# Tuning a minibinder, swap by swap

The target is a pyridoxamine 5'-phosphate oxidase N-terminal domain-containing protein from a Patescibacteria bacterium.

Target sequence: MNLSKQQQDTILRASSKALATYSDIHGLNVVPVSTINMVNHHVVLCNYFMNKTHENIVHDHHVALACWSDGCGIQMKGTAQYHESGDLFEHMREGVARIHPERTLRGIIVITVDHIFDISLPNGV

Starting binder sequence: MRRAKIAFRADDVSEEELKEKLKEFVENGGDPKIAKAILELFEEEKGKYDEIMVFDDSPYYYN

Here is the predicted structure of the unmutated complex.
């Protein structure tokens, strides 16, 4: 599913981002997200420090991602694939090595968005 | 205390526009070394893979 320019603008403006995951091992888990990329119409997140979130995704691919600020927000639901190798992973790892040489990119989360919801306040659109 | 953020469409931003955004990022407390790295990556790749880049220098750990 391709996001509209307005939906992308909501992501760009968002000051708050949260990723929700679930599995029968850890249950519901919600973590903040600081970095978001979009590549080939997929949402790409970096795993630097994730534990339960990563394990949830490996066991159950369903995720939700919310991005919001100033009464504007978007909720995305979809499926996530976790990668520790491949062309996109290596591209992201090379960028991380330049930006955060003190961090190790453990993996990437590639989200295919299936449903999008506007979570803005009625007058914040 | 403040979280410096930069966000742009890598496949649509001009070099001049990106430099202005990176200047603001640094003025808001962002690391100048990070700003330099972002600009260098943009020039080398010209948005080859990234349609959107959102970077938020948050100190929080994920779990």
């Amino acid at each position: 599913m391709n996001l509209s320019k307005q939906q992308q603008d909501t992501i760009l403006r968002a000051s708050s981002k949260a990723l929700a995951t679930y599995s029968d091992i850890h249950g519901l888990n919600v973590v903040p997200v600081s970095t978001i990329n979009m590549v080939n119409h997929h949402v790409v997140l970096c795993n630097y420090f994730m534990n339960k979130t990563h394990e949830n995704i490996v066991h159950d691919h369903h995720v939700a991602l919310a991005c919001w600020s100033d009464g504007c927000g978007i909720q995305m639901k979809g499926t996530a694939q976790y990668h520790e190798s491949g062309d996109l992973f290596e591209h992201m790892r090379e960028g991380v090595a330049r930006i955060h040489p003190e961090r190790t990119l453990r993996g990437i989360i590639v989200i295919t968005v299936d449903h999008i919801f506007d979570i803005s306040l009625p007058n914040g659109v | 205390m403040r979280r410096a953020k930069i966000a742009f469409r890598a496949d649509d931003v001009s070099e001049e526009e990106l430099k202005e955004k990176l200047k603001e990022f640094v003025e808001n407390g962002g690391d100048p070394k990070i700003a330099k790295a972002i600009l260098e990556l943009f020039e080398e790749e010209k948005g080859k893979y990234d349609e959107i880049m959102v970077f938020d220098d948050s100190p929080y750990y994920y779990n």

All structures and effects on binding here are computed predictions, not measurements.

## 1. A7E

The template, meaning the best design so far, is at first the starting binder. Its Ala7, on the first strand, rests against target Leu12. How does A7E affect recognition of the target?

Result: Predicted recognition suffers, and the template stays.

No reliable bound arrangement emerges. Glutamate is larger than alanine and charged, so it probably fits poorly against a nonpolar leucine.

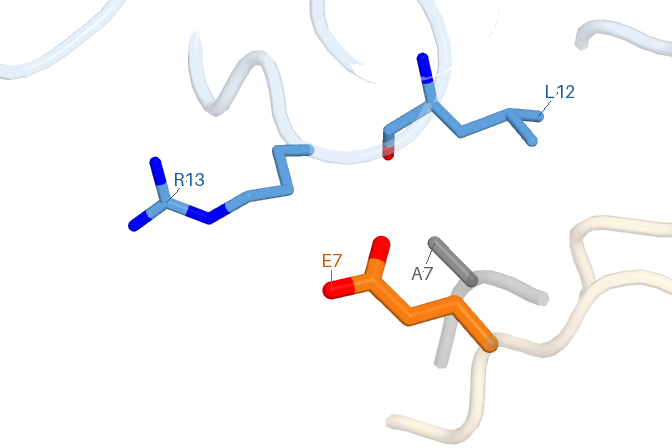
A7E, with the old side chain in gray, the new one in orange, and target Leu12 and Arg13 in blue. These views use one predicted model apiece and draw its polar contacts as dashes; the discussion ignores those that don't recur across predictions.

## 2. D56E

Asp56, on the binder's second strand, lies against target Ser34. Can you tell whether D56E improves or worsens binding?

Result: It improves predicted binding, and this design becomes the template.

Glu56 stays against target Ser34, adds a backbone hydrogen bond with it, and forms a salt bridge with target Lys17. The extra methylene may let the acid reach the lysine more comfortably.

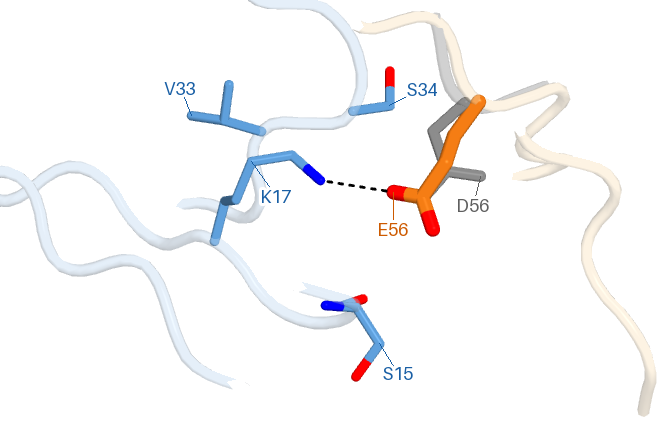
D56E beside target Ser15, Lys17, Val33 and Ser34.

## 3. N63S

Asn63, the binder's last residue, only grazes the target around Asn29, Lys52 and Thr53. True or false: N63S would boost affinity?

Result: False; predicted affinity stays about level, and the template keeps Asn63.

Ser63 hydrogen-bonds to target Lys52, and its backbone bonds to target Asn29 and Thr53. At a flexible chain end, such bonds may do little more than replace bonds to water.

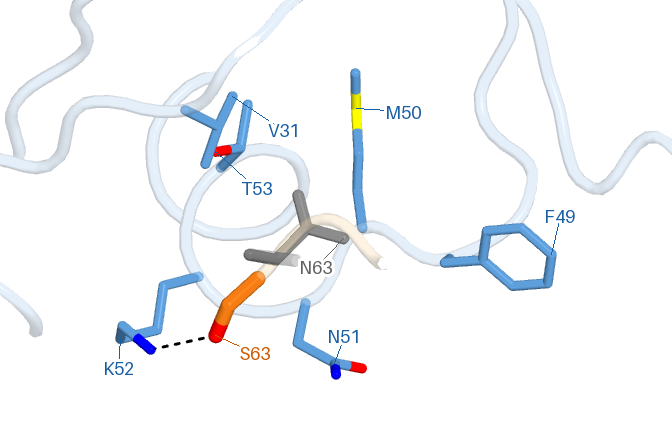
N63S among target Val31, Phe49, Met50, Asn51, Lys52 and Thr53.

## 4. A7E

In the template, which now carries Glu56, Ala7 still sits on target Leu12. Does the A7E variant show enhanced affinity in this setting?

Result: No, predicted affinity is greatly diminished, and Ala7 stays.

Again the binder cannot be placed with confidence. A loss in both backgrounds suggests a local problem, most likely the cost of pulling a carboxylate out of water and pressing it against leucine.

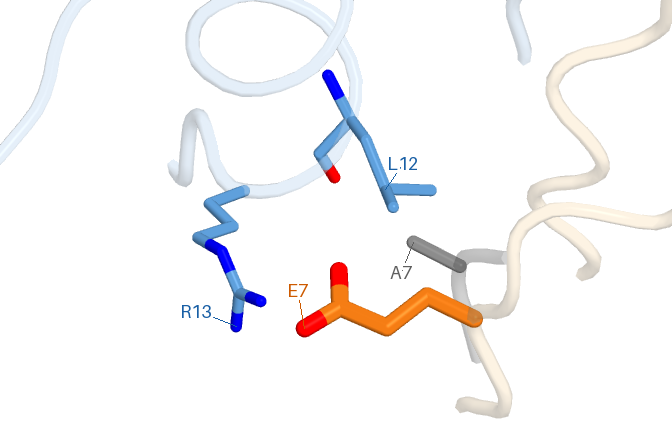
A7E next to target Leu12 and Arg13.

## 5. R2P+I34K+P59A+Y62P

Ile34, on the binder's second helix, leans on target Ile99. In the binder's loops, Arg2 and Pro59 make no lasting target contact, and Tyr62 now just brushes target Val31. You need a binder at least as good as the template. Does R2P+I34K+P59A+Y62P clear that bar?

Result: Yes, it is predicted to surpass it, and all four swaps carry forward.

Lys34 lies against target Ile99 and His100, hydrogen-bonds to that histidine, and forms a salt bridge with target Glu102. Pro2 stays off the interface, while Ala59 and Pro62 only skim target Arg103 and Pro32, respectively. Lysine's nonpolar stem and charged tip plausibly suit its surroundings, but the swaps arrive together, so none can take the credit.

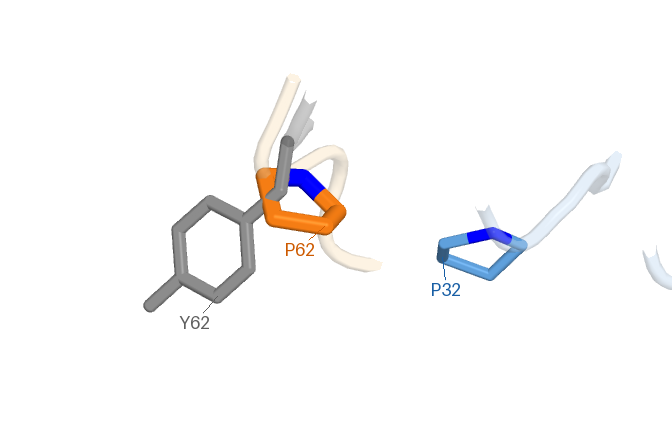
Y62P near target Pro32.

## 6. E56D

Binder Glu56 pairs with target Lys17 and rests on target Ser34. What is the effect of E56D on binding?

Result: Negative, as modelled. Glu56 stays.

Asp56 keeps both the salt bridge and the serine contact, though binder Asp50 loses its hydrogen bond to target His91. The local contacts do not explain the drop; perhaps the shorter acid reaches the lysine only by tugging the binder out of position.

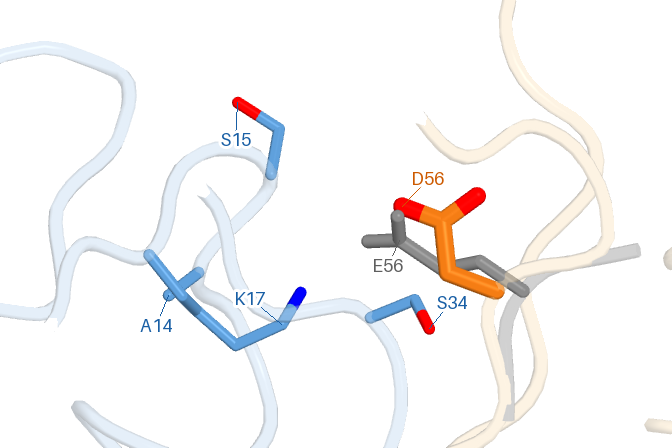
E56D with target Ala14, Ser15, Lys17 and Ser34.

## 7. E44H

Glu44, on the binder's second helix, forms a salt bridge with target Arg98. What does E44H do to recognition of the target?

Result: Recognition is predicted to suffer, so the swap is dropped.

His44 hardly reaches Arg98, and binder Glu40 loses its own salt bridge to that arginine. Histidine is mostly uncharged at neutral pH, which likely makes it a poor stand-in for an acid.

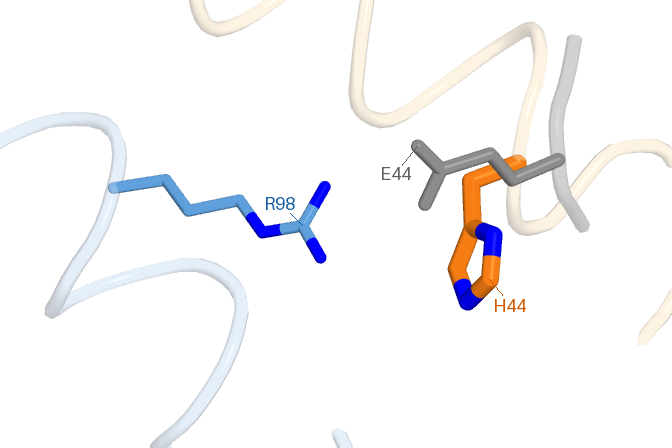
E44H beside target Arg98.

## 8. F8R+E44Q+V54I+E56M

Binder Phe8, on the first strand, grazes target Leu12. Binder Val54, on the second, nestles against target Leu12 and Ile36 and pairs with the latter's backbone. Binder Glu44 and Glu56 form salt bridges with target Arg98 and Lys17, respectively. Does F8R+E44Q+V54I+E56M improve or worsen binding?

Result: It worsens predicted binding sharply, and none of the swaps is kept.

There is no dependable complex to inspect. Removing the acids, crowding position 54 or unsettling the fold at position 8 could each contribute, and this design cannot separate them.

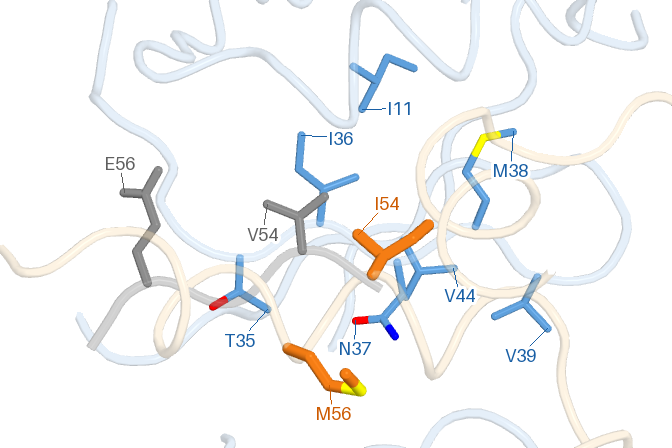
V54I+E56M laid onto the template's pose, near target residues including Ile11, Thr35, Ile36 and Met38.

## 9. Y49F

Tyr49, in a binder loop, lies against target Val39 and His91. True or false: Y49F would raise affinity?

Result: False; computed affinity holds roughly steady, and Tyr49 remains.

Phe49 keeps the His91 contact but leaves Val39, while binder Glu51 gains a hydrogen bond to the backbone of target Asn40. The tyrosine hydroxyl appears to matter little.

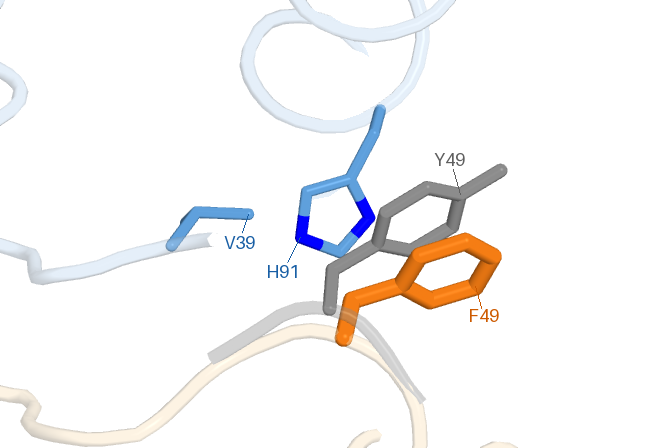
Y49F with target Val39 and His91.

## 10. R9E

Arg9, on the binder's first strand, forms a salt bridge with target Asp9, lies along target Lys5 and Leu12, and hydrogen-bonds to that lysine's backbone. Does the R9E variant show enhanced affinity over the template?

Result: No, expected affinity is much diminished. Arg9 stays.

The binder finds no convincing placement. Reversing the charge would put an acid opposite target Asp9, probably turning attraction into repulsion.

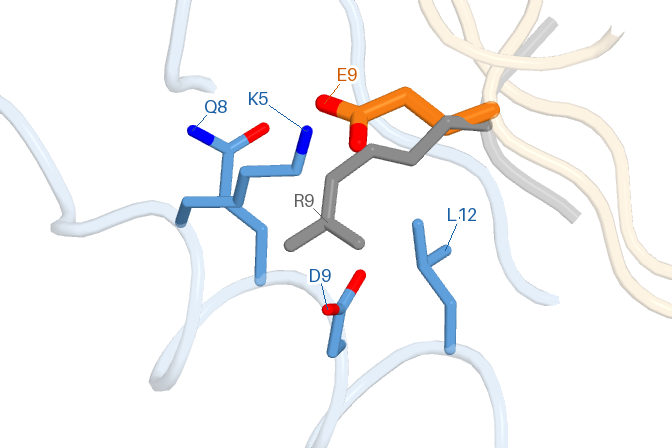
R9E near target Lys5, Gln8, Asp9 and Leu12.

## 11. F55V

Phe55, on the binder's second strand, presses against target Ile99 and His100. If you need a binder at least as good as the template, does F55V qualify?

Result: Yes, it surpasses the template in the prediction and takes its place.

Val55 touches those residues only lightly. Binder Glu51 shifts its packing from target His41 to Asn40 and bonds to the Asn40 backbone, while binder Lys34 comes near the like-charged target Arg103. These mixed changes give no clear explanation. Valine favors strands, and its smaller size may let the binder settle better.

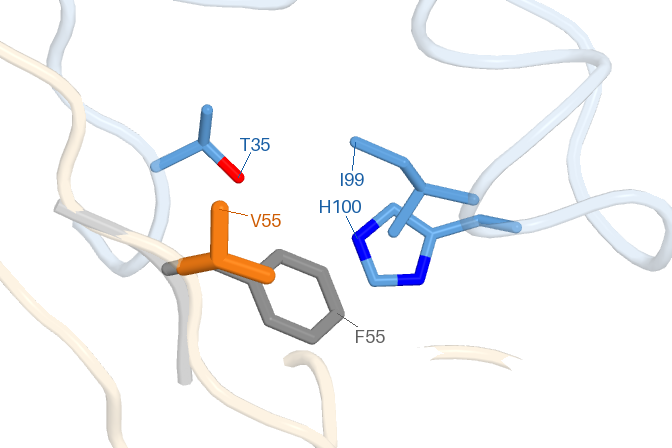
F55V beside target Thr35, Ile99 and His100.

## 12. E56G

Binder Glu56 still bridges to target Lys17 and lies on target Ser34. What is the effect of E56G on binding?

Result: Negative, by prediction. The template keeps Glu56.

Gly56 loses the salt bridge and only skims target Ser34, Thr35 and His100. Binder Lys5 now sits near target Lys17, and binder Asn63 changes partners. The acid may both attract Lys17 and buffer these positive charges, and glycine may also loosen the strand.

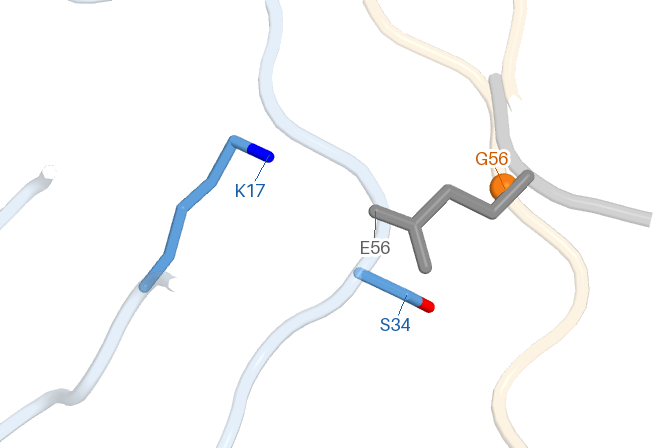
E56G with target Lys17 and Ser34.

## 13. E51M

Glu51, on the binder's second strand, pairs backbone to backbone with target Met38. It also rests on target Met38 and Asn40 and hydrogen-bonds to the backbones of target Asn40 and His41. How might E51M change recognition?

Result: Modelled recognition suffers, and Glu51 stays.

Met51 keeps the backbone pairing and settles against target Gln8, Ile11, Leu12 and Met38, but the bonds to Asn40 and His41 vanish. Binder Asp50 also loses its bonds to target Asn37 and His91. The new packing apparently does not repay the lost polar contacts.

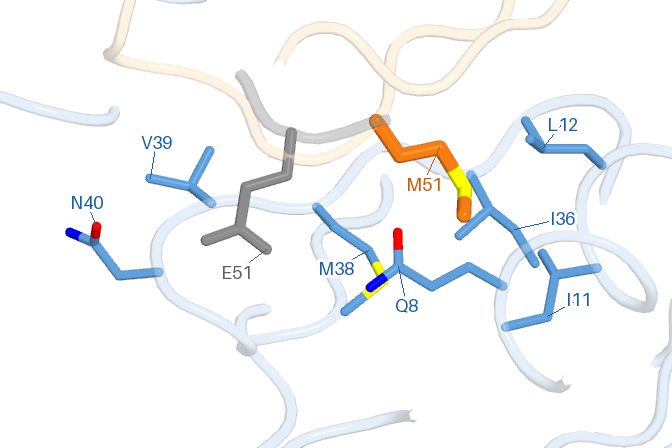
E51M among target residues including Gln8, Ile11, Leu12, Met38 and Asn40.

## 14. I52T

Ile52, next along the binder's strand, fits against target Gln8, Leu12 and Met38 and pairs with the Met38 backbone. Can you tell whether I52T helps or harms binding?

Result: It harms predicted binding severely and is discarded.

Thr52 retains the backbone bond but none of the packing, and neighboring Glu51 loses its backbone pairing with target Met38. A new salt bridge between binder Asp12 and target Lys5 does not compensate. Threonine is probably too small and polar for this largely hydrophobic patch.

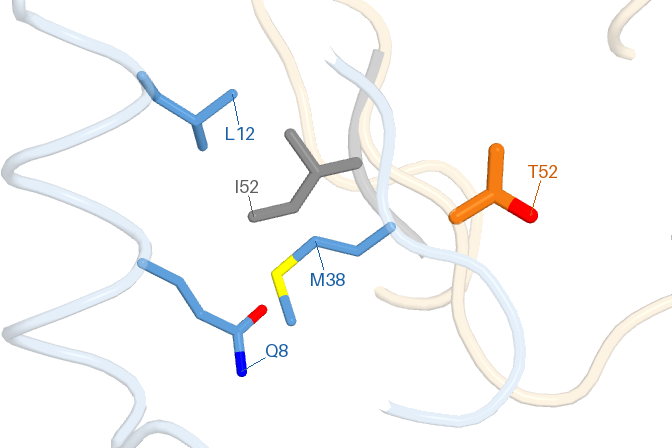
I52T facing target Gln8, Leu12 and Met38.

## 15. E40L

Binder Glu40, a helical turn from Glu44, also forms a salt bridge with target Arg98. True or false: E40L would boost affinity?

Result: False; predicted affinity falls steeply, and Glu40 stays.

No trustworthy bound structure results. Leucine suits a helix but cannot answer arginine's charge, so the missing salt bridge is a likely cause.

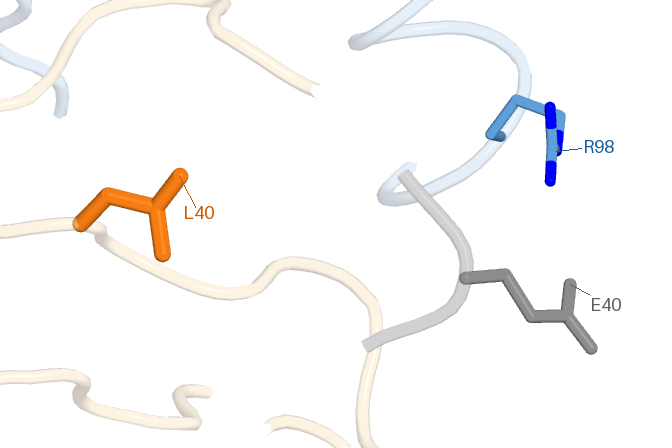
E40L laid onto the template's pose, beside target Arg98.

## 16. E44S

Binder Glu44 remains paired with target Arg98. Does the E44S variant show higher affinity than the template?

Result: No, computed affinity is diminished, and the template is unchanged.

Ser44 has no lasting contact with the target, and binder Glu51 lets go of target Asn40. Since histidine also falls short here, the position seems to need a negative charge with enough reach to meet Arg98.

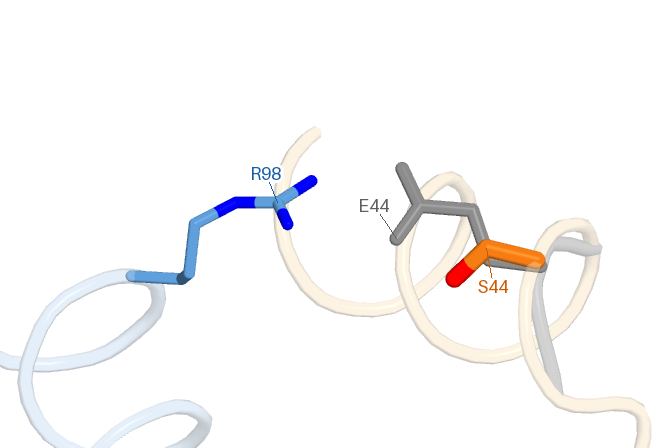
E44S near target Arg98.

## 17. E45Q

Glu45, on the binder's second helix, only brushes target His91. You need a binder no worse than the template. Does E45Q clear that bar?

Result: Yes, it is predicted to roughly match it, though without a gain the template keeps Glu45.

Gln45 touches His91 just as lightly. Unlike binder Glu40 and Glu44, this acid has no salt bridge to the target, which may be why its charge is dispensable.

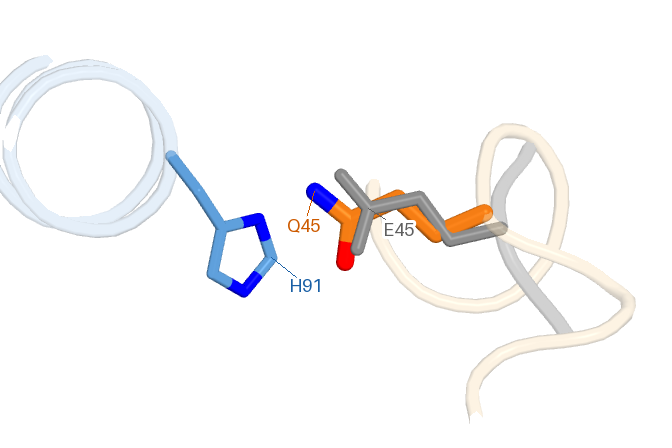
E45Q beside target His91.

## 18. R9F

Binder Arg9 lies along target Lys5 and Leu12, hydrogen-bonds to target Gln8 and that lysine's backbone, and pairs with target Asp9. What is the effect of R9F on binding?

Result: Negative, as computed. Arg9 is retained.

Phe9 lies against target Lys5, Gln8, Asp9 and Leu12 but makes none of the polar bonds. The ring seems to replace arginine's packing only, which would fit a milder loss than with glutamate.

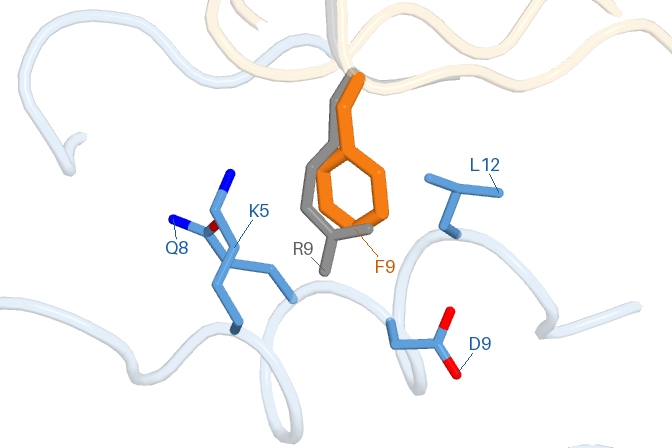
R9F with target Lys5, Gln8, Asp9 and Leu12.

## 19. F42W

Phe42, on the binder's second helix, makes no sustained contact with the target. How does F42W affect recognition?

Result: Predicted recognition improves, and this design becomes the template.

Trp42 also stays off the interface, so target contacts do not explain the gain. The larger ring might steady the binder's own fold, but that is conjecture.

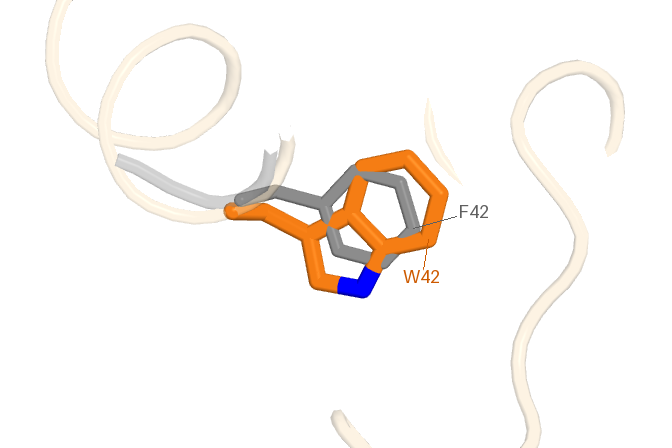
F42W, with no target residue close enough to be drawn.

## What this target wants from a binder

The best design overall is design 19, which carries R2P+I34K+F42W+F55V+D56E+P59A+Y62P. It is predicted to bind far better than the starting binder, with a confidently modelled interface.

Final binder sequence: MPRAKIAFRADDVSEEELKEKLKEFVENGGDPKKAKAILELWEEEKGKYDEIMVVEDSAYYPN

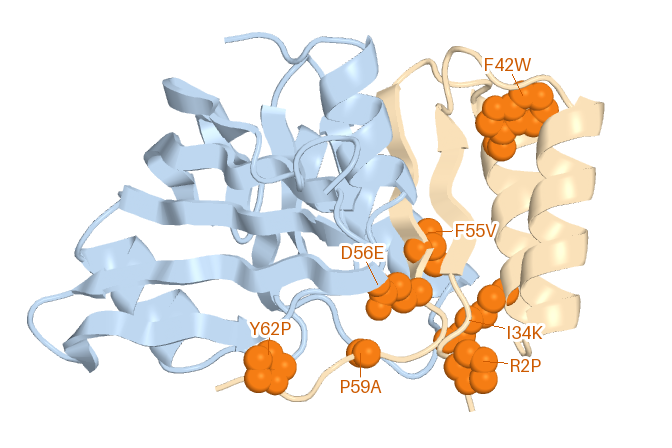
The final complex, with the target in pale blue, the binder in pale orange, and side chains that differ from the start as orange spheres.

The predictions favor a binder whose second strand pairs with the target backbone at Ile36 and Met38, with nonpolar side chains alongside. That means a substantial hydrophobic residue at binder position 52 and a small, uncharged one at position 7, both meeting target Leu12. On the binder's helix, Ala37, Ile38 and Leu41 cover target Ile99, although no swap tests them.

Around this core, the predictions favor long side chains of complementary charge: binder Arg9 for target Asp9, binder Glu40 and Glu44 for target Arg98, and binder Glu56, in preference to aspartate, for target Lys17. Binder Glu51 supplies hydrogen bonds to the target backbone that methionine cannot. Binder Lys34 meets target Glu102, but its benefit is never isolated. Valine at binder position 55 and tryptophan at 42 are also favored, for reasons the contacts leave open, while conservative swaps at 45, 49 and 63 change little.

The predictions disfavor acids at binder positions 7 and 9, a small polar residue at 52, removing the acids that face target Arg98 and Lys17, and trading well-placed polar bonds for extra hydrophobic contact.